Antibody edits against a Trichinella EGF-like domain-containing protein

Target, the EGF-like domain-containing protein from Trichinella: MEHNETCTKNGGTIIKTEAGYFCECDDSRHGILCEKNYTFCEDHPNICQNGGKCFNAGSSYICSCTSDFQGVNCTIRK

Starting Fv, numbered sequentially along each chain: VH: QVQLVESGGGLVQPGGSLRLSCAASGFTFSSYRMSWVRQAPGKGLEWVSAIKPGDGKTYYADSVKGRFTISRDNSKNTLYLQMNSLRAEDTAVYYCARAEPFSSYRTEFDVWGQGTLVTVSS VL: QSALTQPASVSGSPGQSITISCTGTSSLVIPDDSVSWYQQHPGKAPKLMIYGVSNRPSGVSNRFSGSKSGNTASLTISGLQAGDEADYYCSSPGPDPQKVVFGTGTKVEIK

Co-folded model of the target and the binder:
């Protein structure tokens, strides 16, 4: 089962159903074979403002703000 | 022949508790992500909670987190929703729903029960 | 305040085509591969009409089609029939994609 090997290499768990096997993903991945990482920062390119840098964190994100700014999205001047 | 049948709805006072059941048949229940979805009278659909197959991790809408507990008994093919500290805004028809496993997010519901009505009234 | 907005109603005449929009708010980016649409007649449970943006489940008429462009998904009903008069909901993974968001709902009326 080539798809089962791909699933487990991506950290997924094989689950058997009447229609065949499917791949159950951990919280950091999605896709039929758990082959996709979440891409929050790519989907929200301006979420971290005022020069802040976005990093994907599981299905969510974290902003790393510049020294002059703070807040979840770097919108608050220090 | 795939079927979901909810039960356990009824009238309850604010602050009260109620446990809903969803009996599954015609498929391998233990292999599917299951959800509860509710609909207040005359309103739209609201996702409430989900439980994964395998590791059994659970997820909740913010509006119910800390008050509701989803669980499953795979030996009985039954999904449960324990509802505590009920409020008037919890009044709704509660549906049991099965997620399609051959999907990118497992958040699309291919089988629904008929629903069970929960009324929270003083 | 759902993160997925639909028009409250859409109307059409028998035989026409109609389109229902479903737009993510600034807090929700709709995935390219995970939009579902549900039909609900009064007093009945929802029925899955479209999944994965554009796929029809077995038993769903090919008069129903789905698409997505940018942050707006669309359900098109061609050859409108009386039995299509119902409420329609879109759905997407939420900002936390372990959670699910339903759209505000659209009543389809046949005139």
């Amino acid at each position: 089962m080539e798809h089962n090997e791909t699933c487990t290499k991506n950290g997924g768990t094989i689950i058997k159903t009447e229609a065949g096997y499917f791949c159950e993903c951990d919280d950091s991945r999605h896709g039929i074979l758990c082959e996709k990482n979440y891409t929050f920062c790519e989907d929200h390119p301006n979420i971290c403002q005022n020069g802040g840098k976005c990093f994907n964190a599981g299905s969510s994100y974290i902003c790393s703000c510049t020294s002059d700014f703070q807040g979840v999205n770097c919108t608050i001047r220090k | 022949q795939v079927q979901l049948v909810e039960s356990g709805g009824g009238l309850v006072q604010p602050g009260g508790s109620l446990r809903l059941s969803c009996a599954a048949s015609g498929f391998t229940f233990s292999s599917y992500r299951m959800s509860w979805v509710r609909q207040a009278p005359g309103k739209g659909l609201e996702w409430v909670s989900a439980i994964k197959p395998g590791d059994g991790k659970t997820y909740y809408a913010d509006s119910v987190k800390g008050r509701f507990t989803i669980s499953r008994d795979n030996s009985k093919n039954t999904l449960y929703l324990q509802m505590n500290s009920l409020r008037a805004e919890d009044t709704a028809v509660y549906y049991c729903a099965r997620a399609e496993p051959f999907s990118s997010y497992r958040t699309e519901f291919d089988v629904w029960g008929q629903g069970t009505l929960v009324t929270v009234s003083s | 305040q759902s993160a997925l907005t639909q028009p409250a109603s859409v109307s059409g005449s028998p035989g026409q085509s109609i389109t229902i929009s479903c737009t993510g708010t600034s807090s929700l980016v709709i995935p390219d591969d995970s939009v579902s649409w549900y039909q609900q007649h009064p007093g009945k449970a929802p029925k899955l009409m479209i999944y994965g943006v554009s796929n029809r489940p077995s038993g769903v008429s090919n008069r129903f089609s789905g698409s997505k462009s940018g942050n707006t998904a669309s359900l098109t009903i061609s050859g409108l029939q009386a039995g299509d008069e119902a409420d329609y909901y879109c759905s997407s993974p939420g900002p936390d994609p372990q959670k699910v968001v339903f759209g505000t709902g659209t009543k389809v009326e046949i005139k």

All structures and outcomes here were computed, with no binding measurements behind them.

1. The modeled complex suggested that VL P95R + P97L left binding about unchanged from the starting design, which remained the incumbent. In CDR-L3, VL P95 had only grazed target F40, whereas arginine lay against target Y61 and V72 and added backbone hydrogen bonds. The leucine kept proline's contact with target Y38 and reached F40. Why these additions brought no gain was unclear.

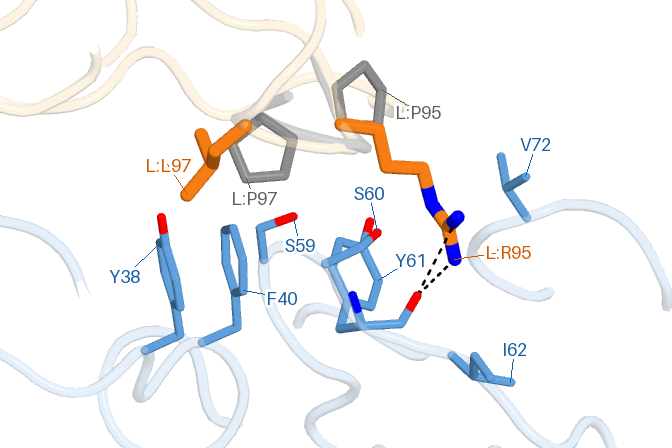
VL P95R + P97L near target Y38, F40, Y61 and V72, with the old binder overlaid on the new pose (old side chains gray, new orange, target blue). The close-ups each come from a single predicted structure, whose polar contacts are dashed; the description keeps to bonds found in a majority of the models.

2. Computed scoring placed VH S31Y + F102Y below the incumbent. VH S31 in CDR-H1 had hydrogen-bonded to the target K16 backbone, and VH F102 in CDR-H3 had covered target A19 through F22. The mutant had no reliable pose, so crowding by either tyrosine was only a guess.

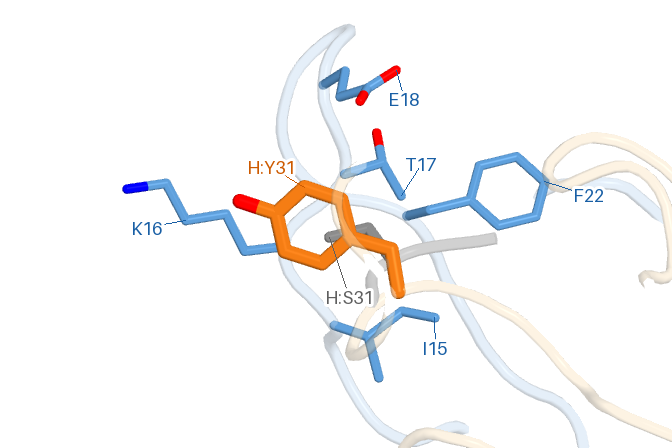
VH S31Y beside target K16, T17 and E18.

3. Carrying VH P53R + S104K, the Fv was predicted to bind more weakly than the incumbent. VH P53 in CDR-H2 had rested on target I15 and E24, while VH S104 in CDR-H3 had hydrogen-bonded to target H30 and G31. Long, charged replacements may have suited these sites poorly, but the model could not place the mutant with confidence.

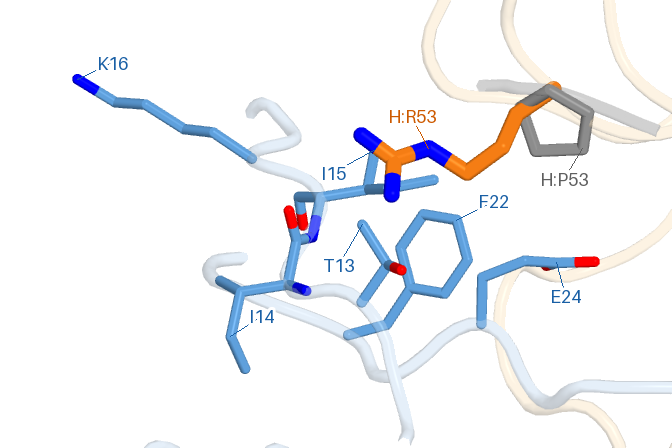
VH P53R near target I15 and E24, overlaid on the earlier design's pose.

4. Modeling suggested that VH S104L + VL P97H loosened binding relative to the incumbent. Leucine lacked the hydroxyl that serine had offered target H30, and histidine replaced a proline seated against target Y38 and S59. With the pose uncertain, neither edit could be singled out.

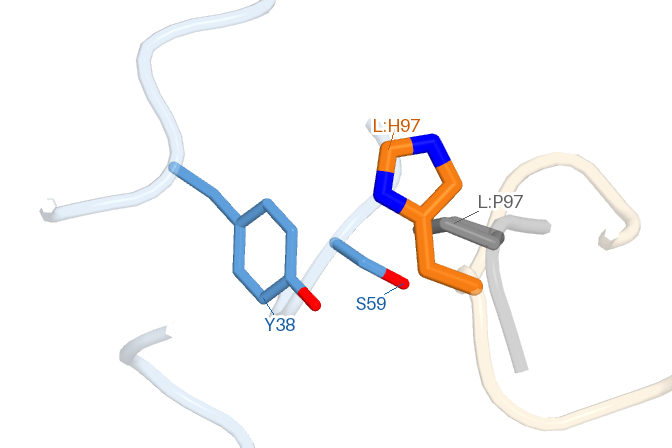
VL P97H beside target Y38 and S59.

5. Scoring of the modeled VH S104T + Y105I mutant put it below the incumbent. Threonine kept a hydroxyl but added a branch near the backbone, and isoleucine removed the ring that had lain against target H30 and Y38. Either might have disturbed CDR-H3, though no dependable pose emerged.

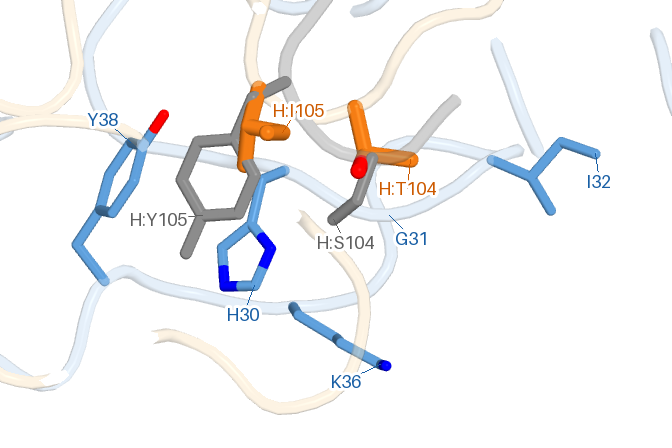
VH S104T + Y105I near target H30, G31 and Y38.

6. With VH F27V + G54L, the Fv was predicted to bind more strongly and became the incumbent. VH G54 had only brushed target I15, whereas leucine spread over target T13, I15 and E24, plausibly burying exposed nonpolar surface. VH 27 stayed marginal to target E18. Elsewhere, VH R98 gained a salt bridge to target E18, VH R33 lost one to E24, and VH D55 approached the like-charged D27. Leucine was the more obvious contributor, but was never tested alone.

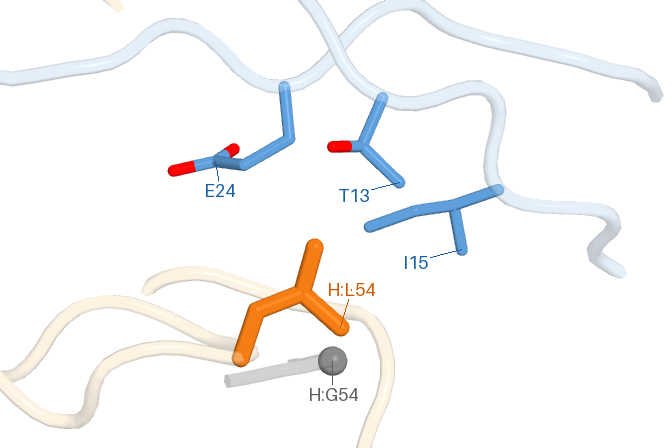
VH G54L beside target T13, I15 and E24.

7. The model suggested that VH T28Y + VL P97V weakened binding against the new incumbent. VH T28 had made two hydrogen bonds to target E18, and tyrosine traded them for packing along target K16 to E18. Valine added a backbone bond to target S59, but VL Q98 lost its bond to target Y38. The lost polar contacts may have outweighed the gains.

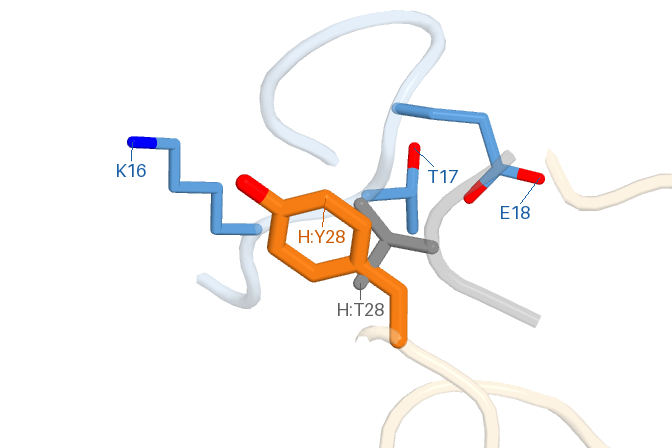
VH T28Y beside target K16, T17 and E18.

8. Computed scoring put VH Y105N + R106G far below the incumbent, with no trustworthy pose. The pair removed both the ring against target H30 and Y38 and the arginine that hydrogen-bonded to the target C23 and G31 backbone. Glycine could offer no such side-chain bonds and may also have made CDR-H3 floppier.

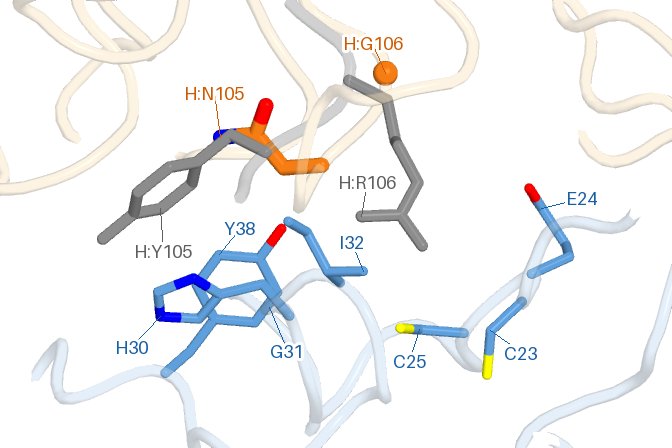
VH Y105N + R106G near target C23, H30, G31 and Y38.

9. Carrying VL S26T + P97R, the Fv was a stronger predicted binder and took over as incumbent. Arginine preserved proline's packing on target Y38 and added a salt bridge to target D43, a plausible benefit of a long chain with a charged tip. In CDR-L1, VL 26 went from no steady contact to skimming target H44. VL D96 also gained a backbone bond to target S59, while VH K52 lost one to C25.

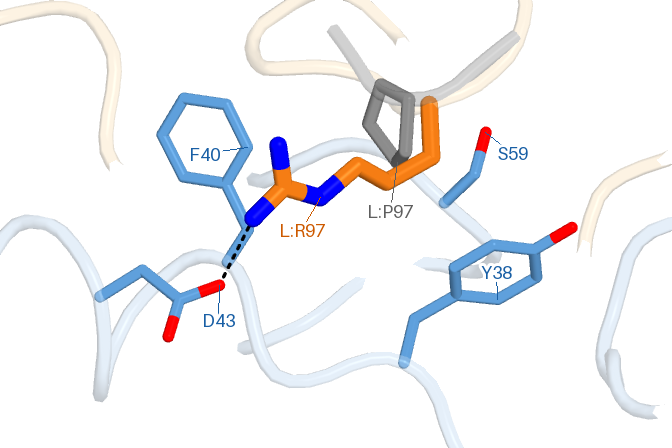
VL P97R near target Y38, F40 and D43.

10. The modeled complex indicated that VH S31N + S104N bound less tightly than the incumbent. VH N31 pressed against target I15 and T17, which serine had hardly met, while VH T28 and Y32 lost packing on target T17 and F22. VH N104 kept the backbone bond to target G31 but swapped H30 for K36 as a partner. Both sites may have preferred something smaller.

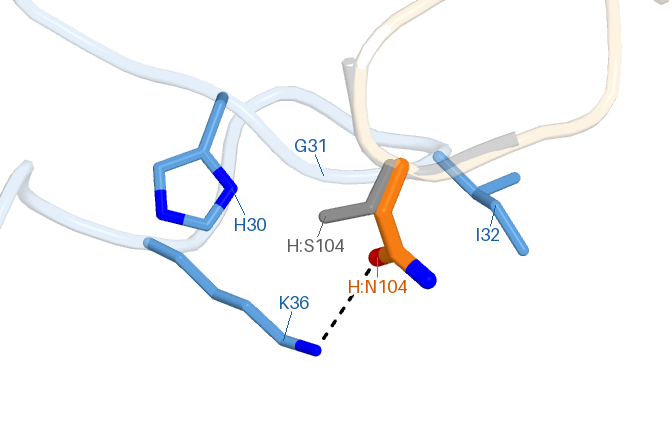
VH S104N near target H30, G31 and K36.

11. Scoring of VH G26E + VL V29F predicted a place far below the incumbent. VH G26 had sat at the edge of target E18, so glutamate risked charge repulsion. VL V29 had leaned on target D43, where phenylalanine may have been too bulky. No credible pose was available to check either idea.

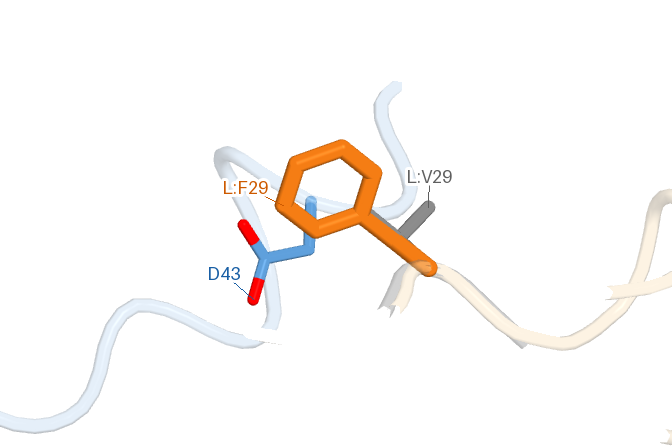
VL V29F near target D43, overlaid on the earlier design's pose.

12. With VH Y32D + VL D96G, predicted binding was much weaker than the incumbent's, and the pose was unresolved. VH Y32 had packed against target T17 and F22 and hydrogen-bonded to E18, so aspartate removed a ring and put an acid near an acid. VL D96 had bonded to target S59 through its backbone, which glycine could have left too flexible.

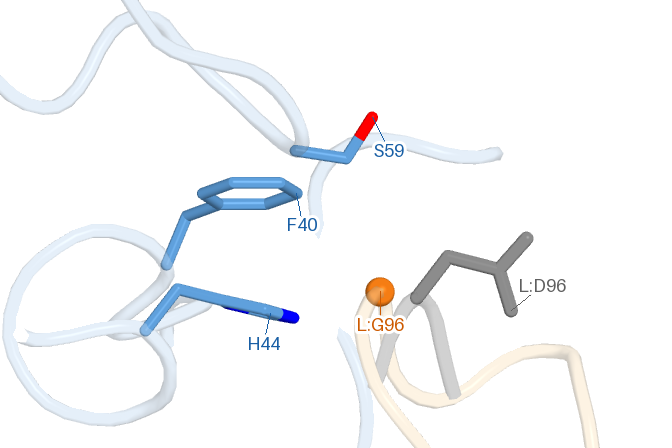
VL D96G near target F40, H44 and S59.

13. Modeling indicated that VH S104T + VL V29N greatly loosened binding relative to the incumbent. Threonine again replaced the serine facing target H30 and G31, and polar asparagine replaced the valine against target D43. The mutant could not be placed reliably, and the steeper drop than in mutant 5 went unexplained.

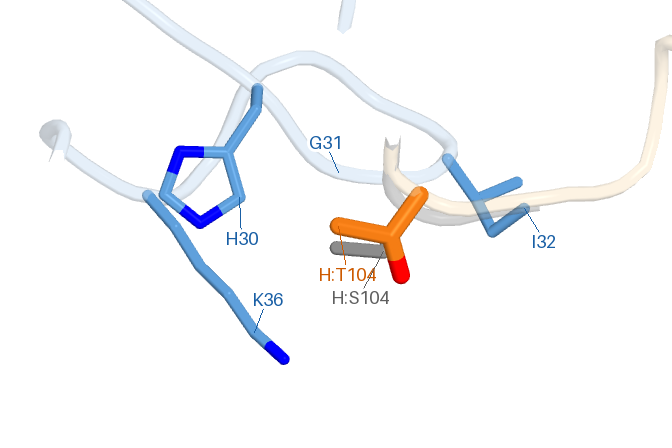
VH S104T near target H30 and G31.

14. Computed scoring ranked VH Y32F + L54F below the incumbent. VH F32 still packed against target T17 and F22 but had no hydroxyl for E18. VH F54 only grazed target T13, giving up leucine's hold on I15 and E24. The flat ring apparently fitted that patch less well, though either loss could have mattered.

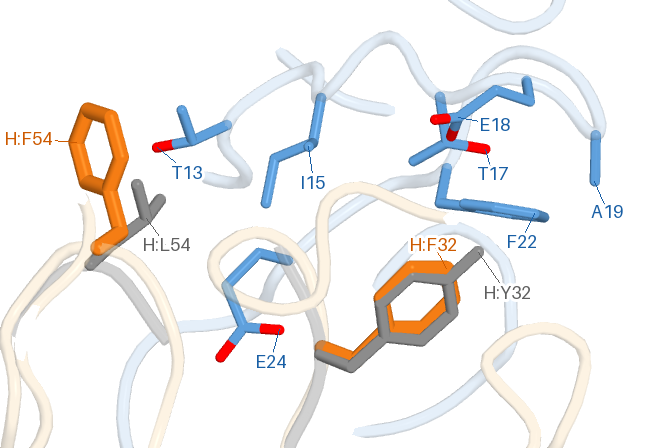
VH Y32F + L54F near target T13, I15, T17, E18 and F22.

15. Carrying VH V27P + Y32N, the Fv was expected to bind far more weakly than the incumbent. VH V27 had made little contact with target E18, but proline could have bent CDR-H1. Asparagine removed the ring against target T17 and F22. Both explanations remained tentative because the pose was uncertain.

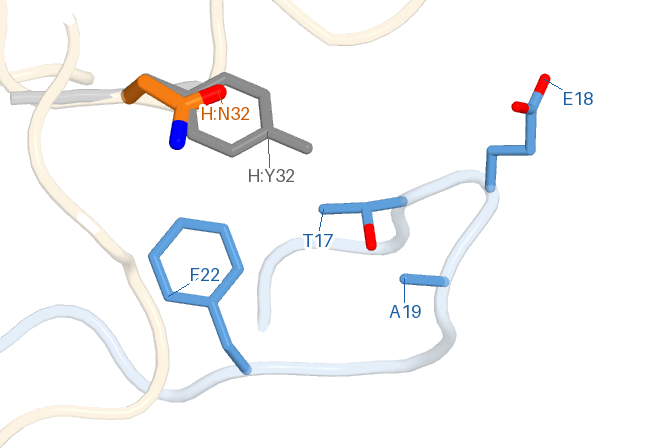
VH Y32N near target T17, E18 and F22.

16. The modeled complex suggested that VH S31A + VL P95R tightened binding, making this the incumbent. Like serine, alanine touched the target only lightly. Arginine replaced proline's glancing contacts with packing on target Y61 and V72 and hydrogen bonds to S60, Y61 and V72. VL T26 gained a bond to target N73 and VH Y59 regained one to D27, although VL R97 lost its D43 salt bridge. VL P95R had also featured in the neutral mutant 1, so any benefit may have depended on the accompanying residues.

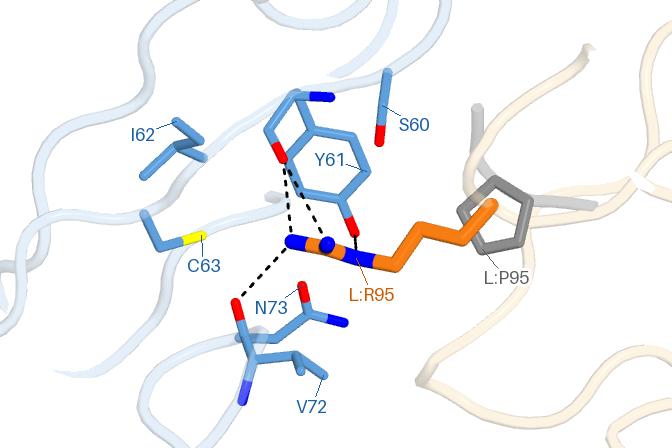
VL P95R near target S60, Y61 and V72, with the old binder overlaid on the new pose.

17. Scoring of the modeled VH P53R + P101W mutant left it far below the incumbent. Arginine added a salt bridge to target E24, and tryptophan in CDR-H3 extended proline's F22 contact to target I15, C23 and E24. However, VH T28, Y32 and L54 lost packing on target T17, F22 and I15, respectively. The larger side chains may have displaced neighbors that already fitted well.

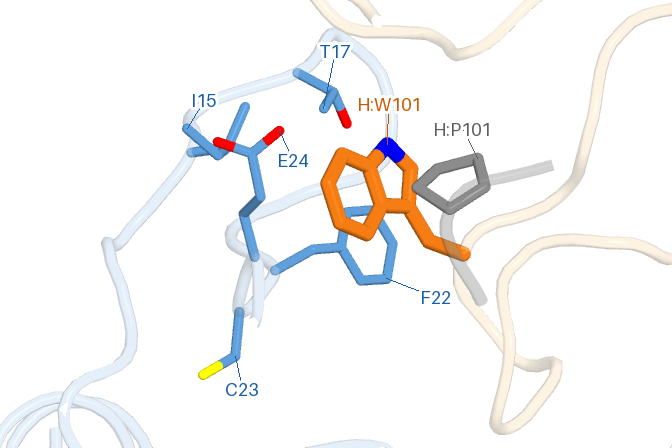
VH P101W near target I15, F22, C23 and E24.

18. With VH Y59H + Y105W, the Fv was a much weaker predicted binder than the incumbent, and its pose shifted. Histidine in CDR-H2 lost tyrosine's hydrogen bond to target D27, and VH K57 lost its salt bridge there. Tryptophan lay against target D26 instead of H30 and Y38. Ring-for-ring swaps apparently did not preserve the fit.

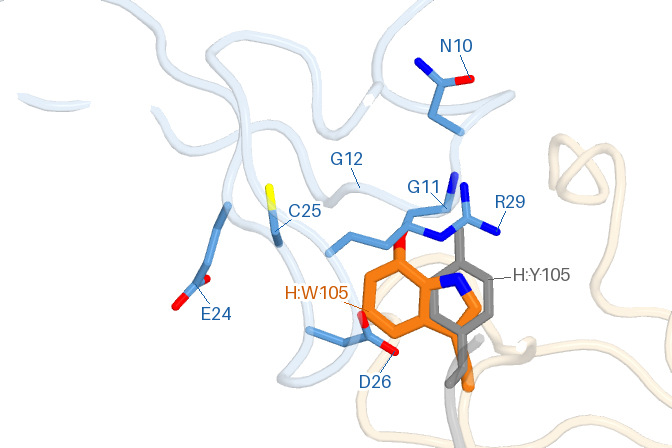
VH Y105W near target C25, D26 and R29, with the old binder overlaid on the new pose.

The best design was mutant 16, carrying VH F27V + S31A + G54L and VL S26T + P95R + P97R. It had a confidently modeled interface and was predicted to bind far better than the start.

Final sequence: VH: QVQLVESGGGLVQPGGSLRLSCAASGVTFSAYRMSWVRQAPGKGLEWVSAIKPLDGKTYYADSVKGRFTISRDNSKNTLYLQMNSLRAEDTAVYYCARAEPFSSYRTEFDVWGQGTLVTVSS VL: QSALTQPASVSGSPGQSITISCTGTTSLVIPDDSVSWYQQHPGKAPKLMIYGVSNRPSGVSNRFSGSKSGNTASLTISGLQAGDEADYYCSSPGRDRQKVVFGTGTKVEIK

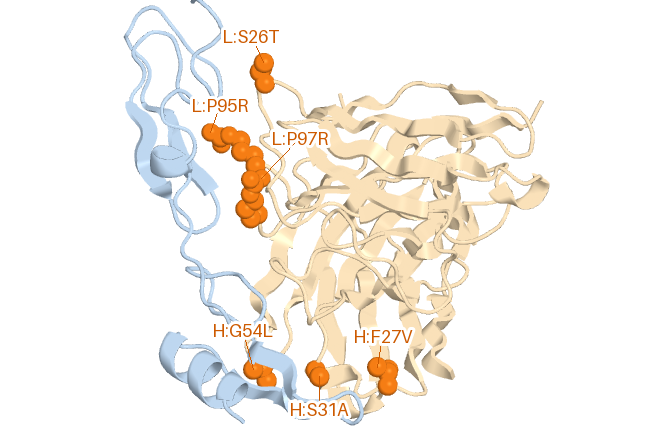
The final complex, with the target pale blue, the binder pale orange and side chains that differ from the start as orange spheres.

Since every mutant paired two edits, individual preferences were inferences. In VH, the predictions favored leucine at 54 over target T13, I15 and E24, prolines at 53 and 101, and a small residue at 31. They favored retaining VH T28 for target E18, VH Y32 and F102 around F22, and VH K52, K57 and Y59 facing the acidic E24 and D27. Target H30, G31 and Y38 were best met by VH S104's small hydroxyl side chain, Y105's ring and R106's hydrogen-bond donors.

In VL, the predictions favored arginines at 95 and 97, lying along target Y61 and V72 and along Y38 and F40, with valine kept at 29 and D33 paired with target K36. They disfavored replacing VH Y32, S104 or Y105, placing acids near target E18, and adding bulk that gained contacts at its neighbors' expense.